# Designing a minibinder for a YprB ribonuclease H-like protein

The target is a YprB ribonuclease H-like domain-containing protein from the Patescibacteria group.

Target sequence: MLHPVVFDIETQFIFQEVKNDIKKLKVSVVGTYDYGTDQYICYEESQLPKLFEKFEHAGELIGFNSNKFDLPVLAPYYVGDITQFRSFDIMQEVEKMLGHRISLDDLAKATLGTKKSGHGLDAIDWYRKGEMEKLKKYCLMDVKITKEIYDYGKKYGRLFYMSPYGKREIVVKFKRDIAPPAAVSLSLPF

Starting binder sequence: SEEEEKRLKALAEELSPELERQLKADPENKKVISLASKLKKAYDEGDIEGLAVEIQKVMVYIYLK

Computed backbone of the complex, before any changes:
């Protein structure tokens, strides 16, 4: 049985610096959690061949907005067709149920009672200053939160977020007997 | 520049349908209402600097976590 892999990327640039071309953002690090090994590993840009070897042996990839963001940013680095990977995007599944997007932090606060520290802009600044230990720790914390959201949704069939009108439930179907076909969108959202 | 204005207007036109889709699904989404309104205003007024700023905000909303 092939096991899922949770992943999250950080980038070297902001959108404005690359004239909003997502494929030019470049990877700084990629954090992973492998259900098969129960290990967290963080890969630097130079180690992406090892990351892709892990992806090629994964039962599916689990991420948060990964179909629209992480996989498109990774695509220039991969020799093969990145759309061949089975991909489960938690933000995409939540958006299908709500009709609008919810941040990972909002889900984590309401569902798990945890607070994220730092922001994506902090990660870019750490990369530029060479503070790789902080960058990797931040990236793996997001991977851990993503994994815990997935585990919660799979176990309980629901997630939560805080609306202006109070805490709201999101019914989710993460509990599956057969992995869905891989689906990766490389288009802009329109 | 004229080239940059053309690029930014084209990008705004590519982003607008996604904002419209989200408003159709949740008409009371204040964040999306604000993004869409400000993007359209900058586009209509030919405010190139303002358009670049509003495009960046929309890109962050759509692509970041």
């Amino acid at each position: 049985m092939l096991h899922p892999v949770v992943f999250d990327i950080e980038t070297q640039f902001i959108f404005q610096e690359v004239k909003n071309d997502i494929k030019k953002l470049k990877v700084s690090v990629v954090g992973t959690y492998d259900y098969g090994t129960d290990q967290y590993i963080c890969y630097e840009e130079s180690q992406l061949p090892k990351l892709f070897e892990k992806f090629e042996h994964a039962g599916e990839l689990i991420g948060f907005n990964s179909n629209k963001f992480d996989l498109p940013v990774l695509a220039p680095y991969y020799v093969g067709d990145i759309t061949q990977f089975r991909s489960f995007d938690i933000m995409q599944e939540v958006e299908k149920m709500l009709g609008h997007r919810i941040s990972l932090d909002d889900l984590a606060k309401a569902t798990l009672g945890t607070k994220k520290s730092g922001h994506g802009l902090d990660a870019i600044d750490w990369y530029r200053k060479g503070e790789m230990e902080k960058l990797k720790k931040y990236c793996l914390m997001d991977v851990k939160i993503t994994k815990e959201i997935y585990d919660y949704g799979k176990k309980y069939g629901r997630l939560f977020y805080m609306s202006p009108y109070g805490k709201r439930e999101i019914v989710v179907k993460f509990k599956r007997d057969i992995a869905p076909p891989a689906a990766v969108s490389l288009s802009l959202p329109f | 520049s004229e080239e940059e204005e053309k690029r930014l207007k084209a990008l705004a036109e590519e982003l607008s349908p996604e904002l419209e889709r989200q408003l159709k699904a949740d008409p009371e989404n204040k964040k999306v209402i604000s993004l869409a309104s400000k993007l359209k205003k900058a586009y209509d007024e030919g405010d190139i600097e303002g358009l670049a700023v509003e495009i960046q905000k929309v890109m962050v909303y759509i692509y970041l976590k």

Every structure and binding outcome here comes from computation rather than experiment.

## Helix 1 and the C-terminal end

With P17A in place, the binder is predicted to underperform the starting design, which remains the current lead. The binder's Pro17 sits in helix 1 and has no steady contact with the target, so contacts do not explain the loss. The variant cannot be placed reliably, perhaps because proline shapes the helix in a way alanine does not.

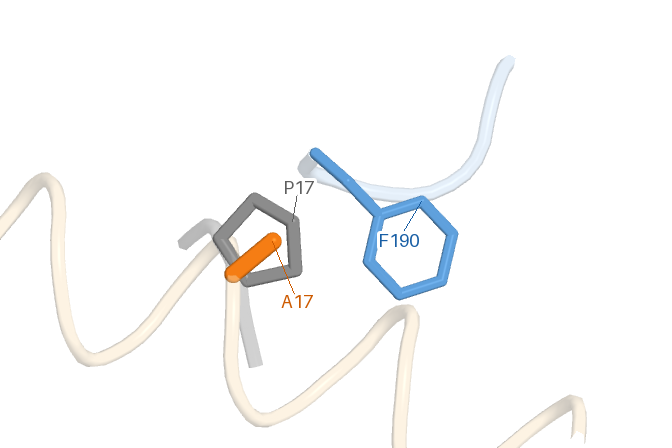
P17A overlaid on the lead's pose, with the old side chain gray, the new one orange and target Phe190 blue. Dashes in these pictures mark polar contacts in a single prediction; some don't hold up in repeat predictions, and the text doesn't count them.

Compared with the current lead, the binder carrying Y63D shows a large loss of predicted affinity. In helix 3, the binder's Tyr63 rests against target Phe15, Ile22 and Lys68, while its backbone hydrogen-bonds to target Asn65. No convincing binding mode emerges with aspartate, which is probably too short and too charged for this largely nonpolar patch.

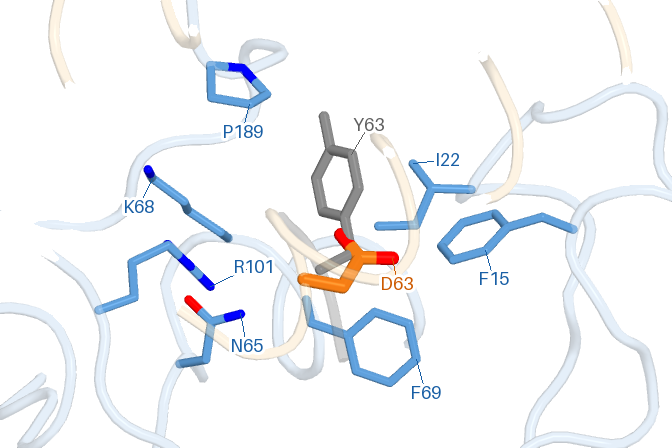
Y63D overlaid on the lead's pose, with target Phe15, Ile22, Asn65 and Lys68.

The prediction for L64Q is a neutral change, and the swap is not kept. The binder's Leu64 lies against target Phe15 and Phe69, whereas Gln64 makes a backbone hydrogen bond to target Asn65. Binder Leu11 also loses target Asn20, and binder Gln22 loses target Glu95 and Arg101. The contacts leave it unclear why these losses cost so little.

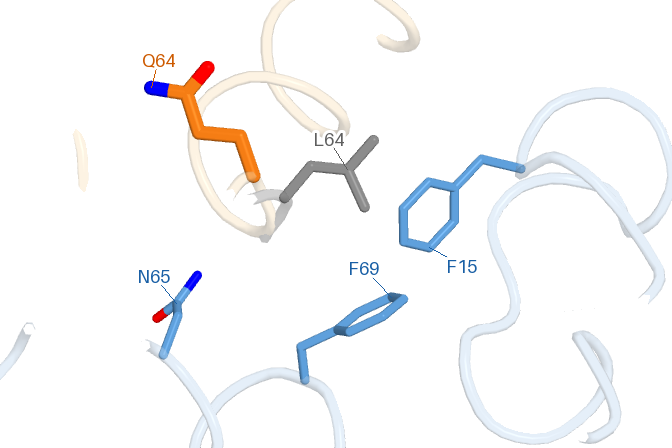
L64Q with target Phe15, Asn65 and Phe69.

With K65E in place, the binder is predicted to outperform the current lead by a wide margin, and the swap is carried forward. The binder's terminal Lys65 forms salt bridges with target Asp8 and Asp70, touches target Phe64 and hydrogen-bonds to its backbone. Glutamate gives these up, keeping only a bond between its backbone and that of target Leu104.

Elsewhere, binder Val60 gains contact with target Phe15, while binder Ala25 and Tyr61 stop packing against target Gly99 and Arg101, respectively. The binder may settle into a better position, but the contacts do not readily explain so large a gain.

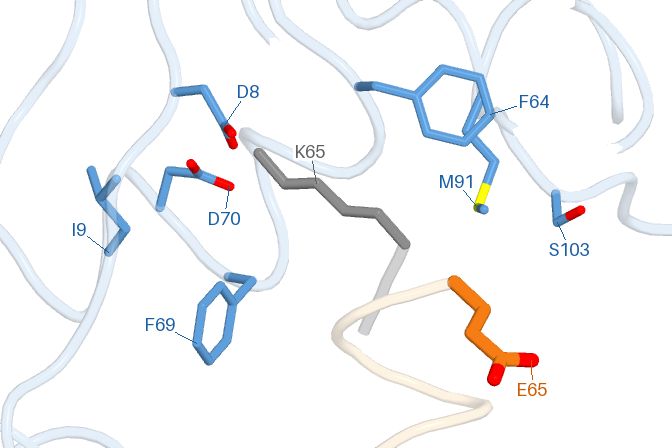
K65E with target Asp8, Phe64 and Asp70.

## The target's His100 loop and aromatic patch

Against the current lead, the A25E variant shows a steep drop in computed affinity. In the lead, Ala25 of binder helix 1 nestles against target His100. Glutamate leaves the binder without a reliable placement, which suggests that a long, charged side chain fits poorly beside this loop.

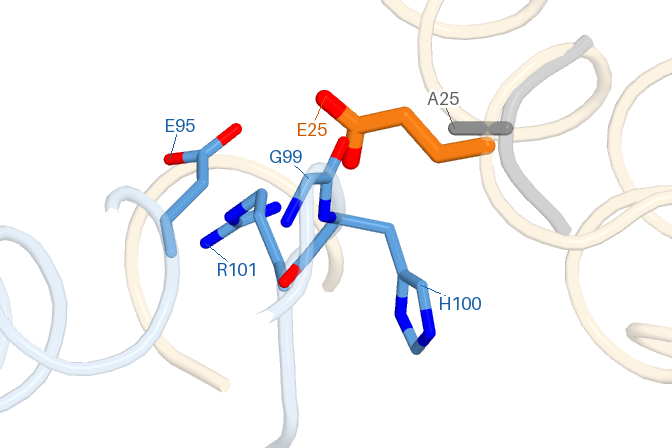
A25E overlaid on the lead's pose, with target Glu95, Gly99, His100 and Arg101.

For Y63R, the prediction is a major setback. The binder's Tyr63 now contacts target Phe69 as well as Phe15, Ile22 and Lys68, and with arginine the modelled complex becomes uncertain. Since either charge fares badly here, the likely need is for a ring that can lie against nonpolar neighbors.

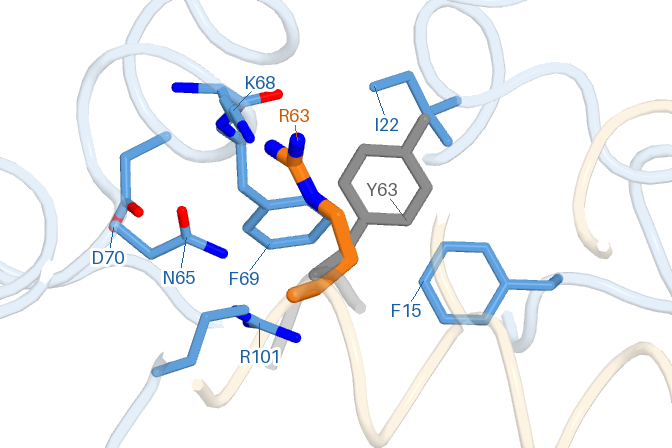
Y63R overlaid on the lead's pose, with target Phe15, Ile22, Lys68 and Phe69.

With Q22K, the binder is expected to fall far short of the current lead. Its Gln22 lies along target His100 and Arg101, hydrogen-bonding to target Glu95 and the Arg101 backbone. Lysine might seem a good partner for Glu95, yet it yields no dependable pose. It cannot accept a hydrogen bond as the amide can, and Arg101 may repel it.

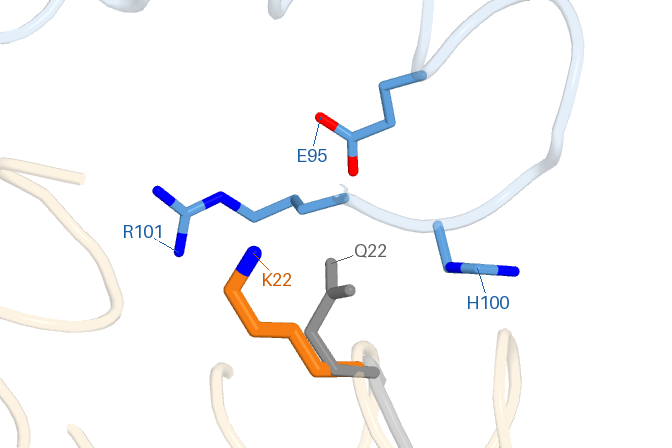
Q22K overlaid on the lead's pose, with target Glu95, His100 and Arg101.

Relative to the current lead, the binder carrying L15M shows a large loss of modelled affinity. Leu15 in binder helix 1 has no lasting target contact, and the variant's placement is unresolved. Contacts offer no explanation, though leucine may support the binder's own fold.

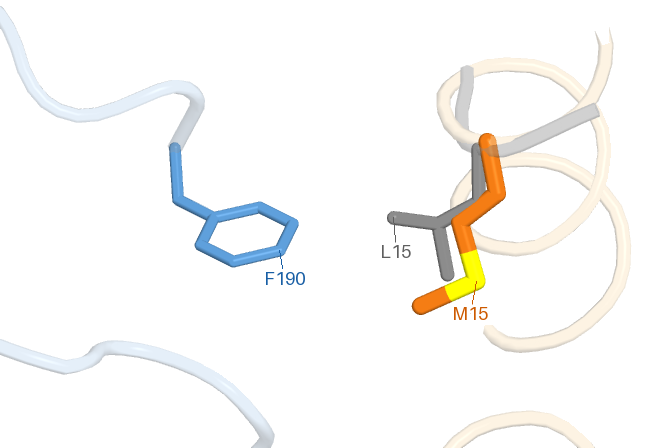
L15M overlaid on the lead's pose, with target Phe190.

L64M is a predicted improvement and joins K65E in the current lead. The binder's Met64 touches target Phe15 and Phe69, just as leucine does. Its flexible, sulfur-containing chain may fit those rings more comfortably, although the unchanged partners leave the cause open.

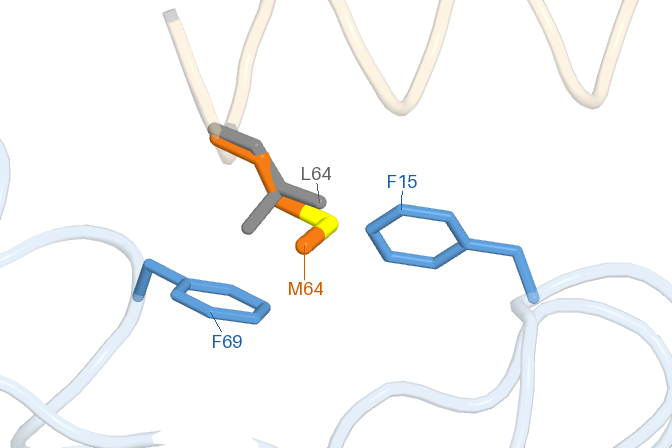
L64M with target Phe15 and Phe69.

With A25G in place, the binder roughly matches the current lead in predicted binding, and alanine stays. Where binder Ala25 rests on target His100, glycine only grazes that residue and Gly99. Taken with A25E, this suggests that staying small and uncharged matters more than the methyl group's contact.

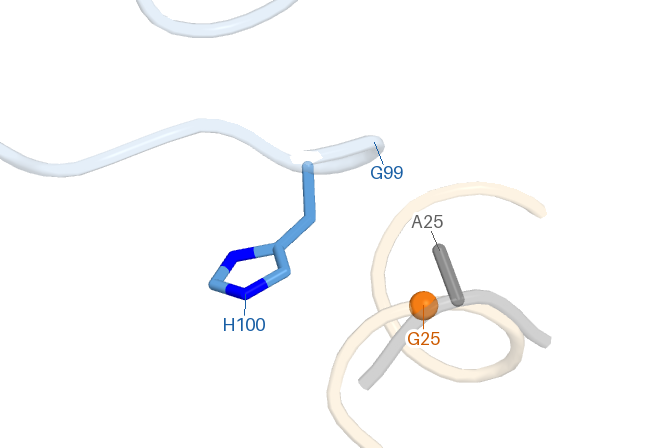
A25G with target Gly99 and His100.

## Helix 3 around the target's Phe15

Compared with the current lead, the binder carrying Q56E gains predicted affinity, so the lead becomes Q56E+L64M+K65E. At binder position 56, both residues lie against target Ile14 and Phe15 and hydrogen-bond to the backbone of target Phe15 and Gln16. Glutamate has the same reach, and its carboxylate may accept stronger hydrogen bonds from backbone NH groups.

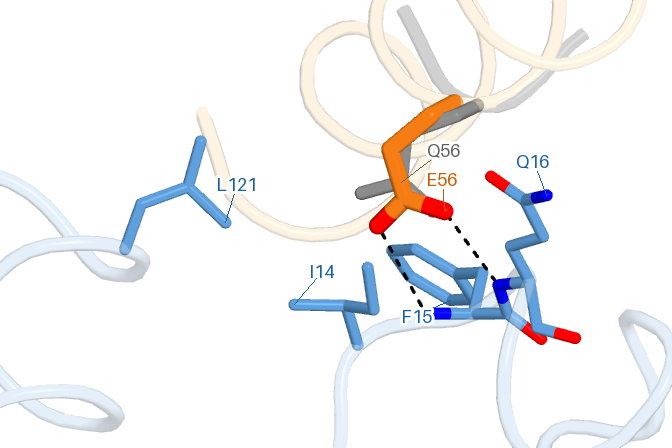
Q56E with target Ile14, Phe15 and Gln16.

The computed result for M59I is a severe setback. The binder's Met59 presses against target Phe15 and Asn20, and isoleucine gives no trustworthy arrangement. Shorter and branched near the backbone, it may be unable to follow methionine's path across this surface.

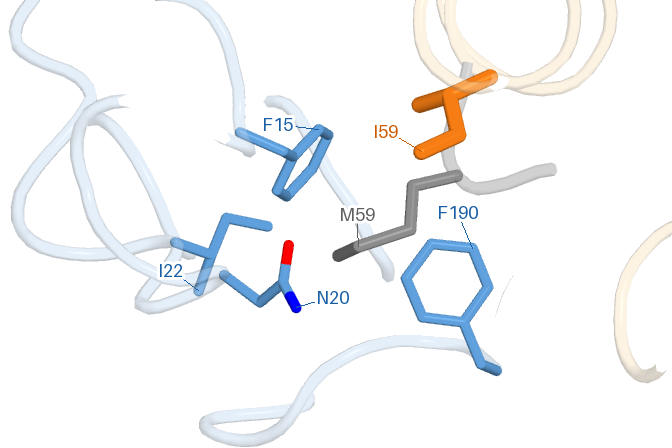
M59I with target Phe15, Asn20 and Ile22.

With E56S in place, the binder is predicted to trail the current lead badly. Its Ser56 touches target Gln16 but loses glutamate's packing against target Ile14 and Phe15, along with the hydrogen bonds to the target backbone. Serine is polar, but apparently too short to bridge the gap.

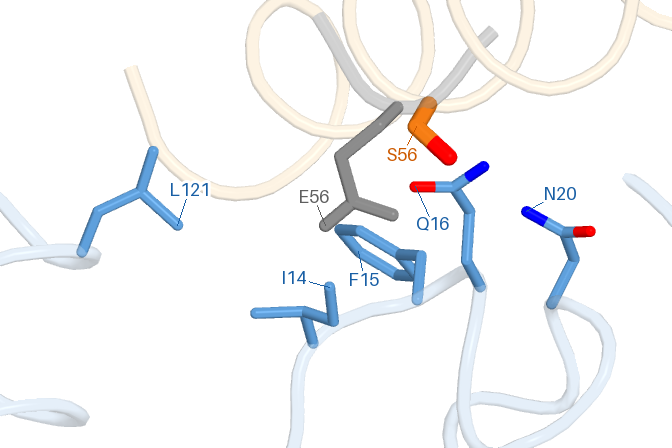
E56S with target Ile14, Phe15 and Gln16.

Tried again on the current lead, Y63D brings another large loss of predicted affinity. Here binder Tyr63 contacts target Phe15, Ile22 and Phe69 and keeps its backbone bond to target Asn65, while aspartate again leaves the pose in doubt. The swaps adopted elsewhere do not appear to make the ring dispensable.

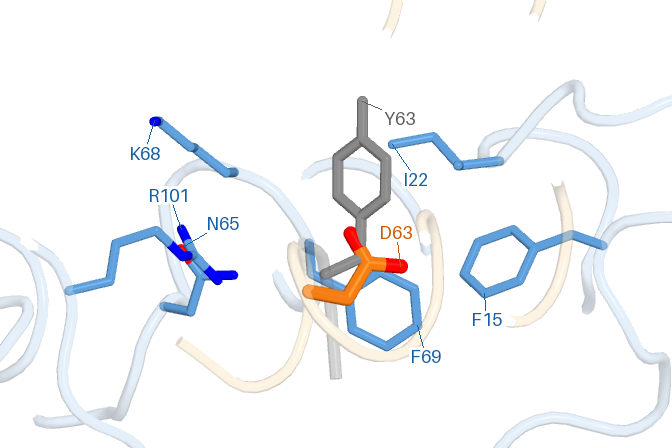
Y63D overlaid on the lead's pose, with target Phe15, Ile22, Asn65 and Phe69.

E56D is a predicted setback. The binder's Asp56 still hydrogen-bonds to the backbone of target Gln16, but loses the bond to target Phe15 and the packing against Ile14 and Phe15. The charge is unchanged, so reach probably accounts for the loss. The surviving bond may explain why aspartate costs less than serine.

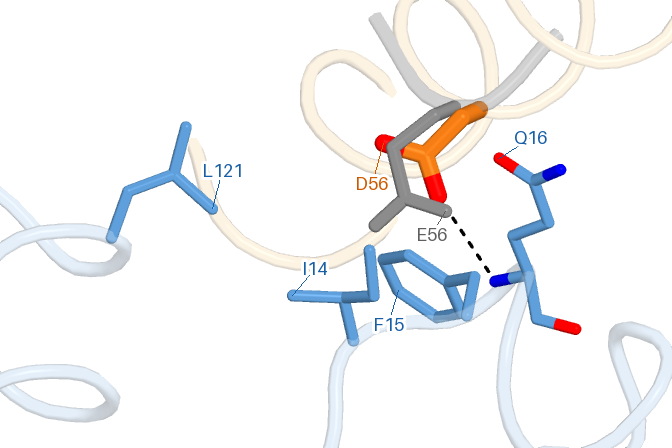
E56D with target Ile14, Phe15 and Gln16.

With Y63E, the binder is expected to perform far below the current lead. The swap removes the binder's ring from target Phe15, Ile22 and Phe69, and no well-defined complex results. Glutamate's extra length over aspartate brings no rescue, consistent with a patch that disfavors charge.

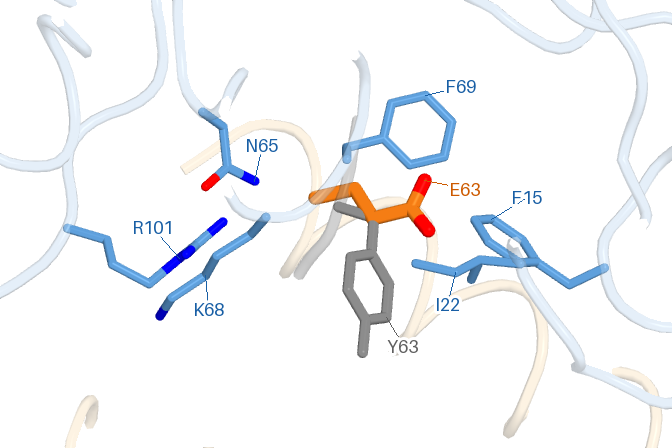
Y63E overlaid on the lead's pose, with target Phe15, Ile22 and Phe69.

Next to the current lead, the M64A variant shows about the same predicted affinity, and methionine stays. The binder's Met64 now contacts target Phe15, Phe69 and Gly120, whereas alanine only brushes target Asn65 and Phe69. Binder Tyr61 regains its packing against target Arg101, which may compensate. Despite the earlier gain from methionine, bulk seems optional here.

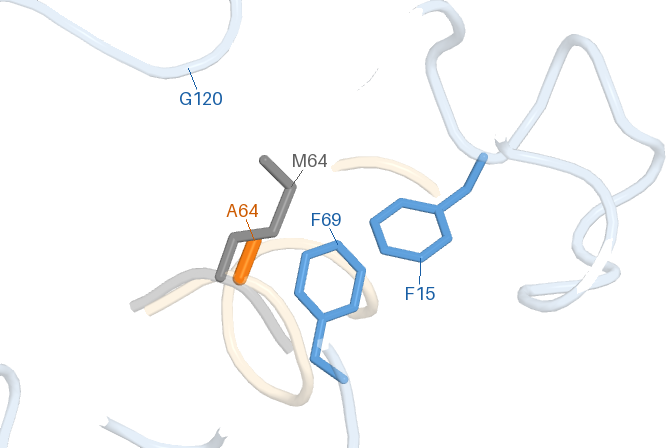
M64A with target Phe15, Phe69 and Gly120.

## The whole interface

The best design overall is Q56E+L64M+K65E. It has a confidently modelled interface and is predicted to bind far better than the starting design.

Final sequence: SEEEEKRLKALAEELSPELERQLKADPENKKVISLASKLKKAYDEGDIEGLAVEIEKVMVYIYME

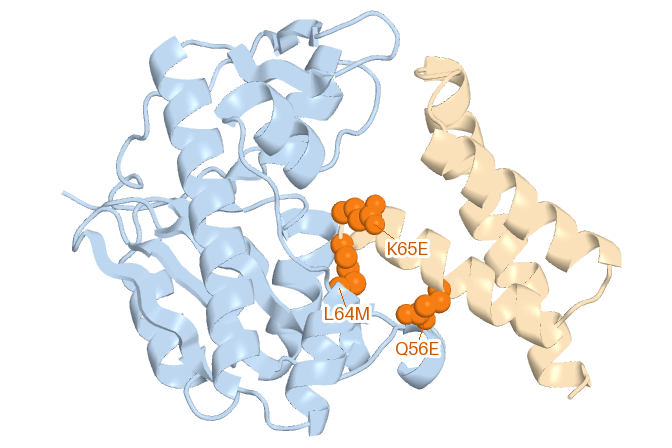
The final complex, with the target pale blue, the binder pale orange and the Q56E+L64M+K65E side chains as orange spheres.

The predictions favor a binder whose helix 3 covers target Phe15 and its neighbors. Binder position 56 does best with glutamate, which reaches the target backbone, and position 59 prefers flexible methionine to branched isoleucine. Position 63 prefers tyrosine's ring to every charged replacement tried. Position 64 is more tolerant, though methionine improves on leucine. At position 65, glutamate is strongly favored over lysine, even though it has no steady target contact in the final model.

On binder helix 1, the predictions favor glutamine's neutral amide at position 22 and a small residue at 25, both beside target His100. They argue against lysine at 22, glutamate at 25, a shorter side chain at 56 and a charge at 63. They also favor keeping the binder's Pro17 and Leu15, where the swaps tried are costly even though neither residue steadily touches the target.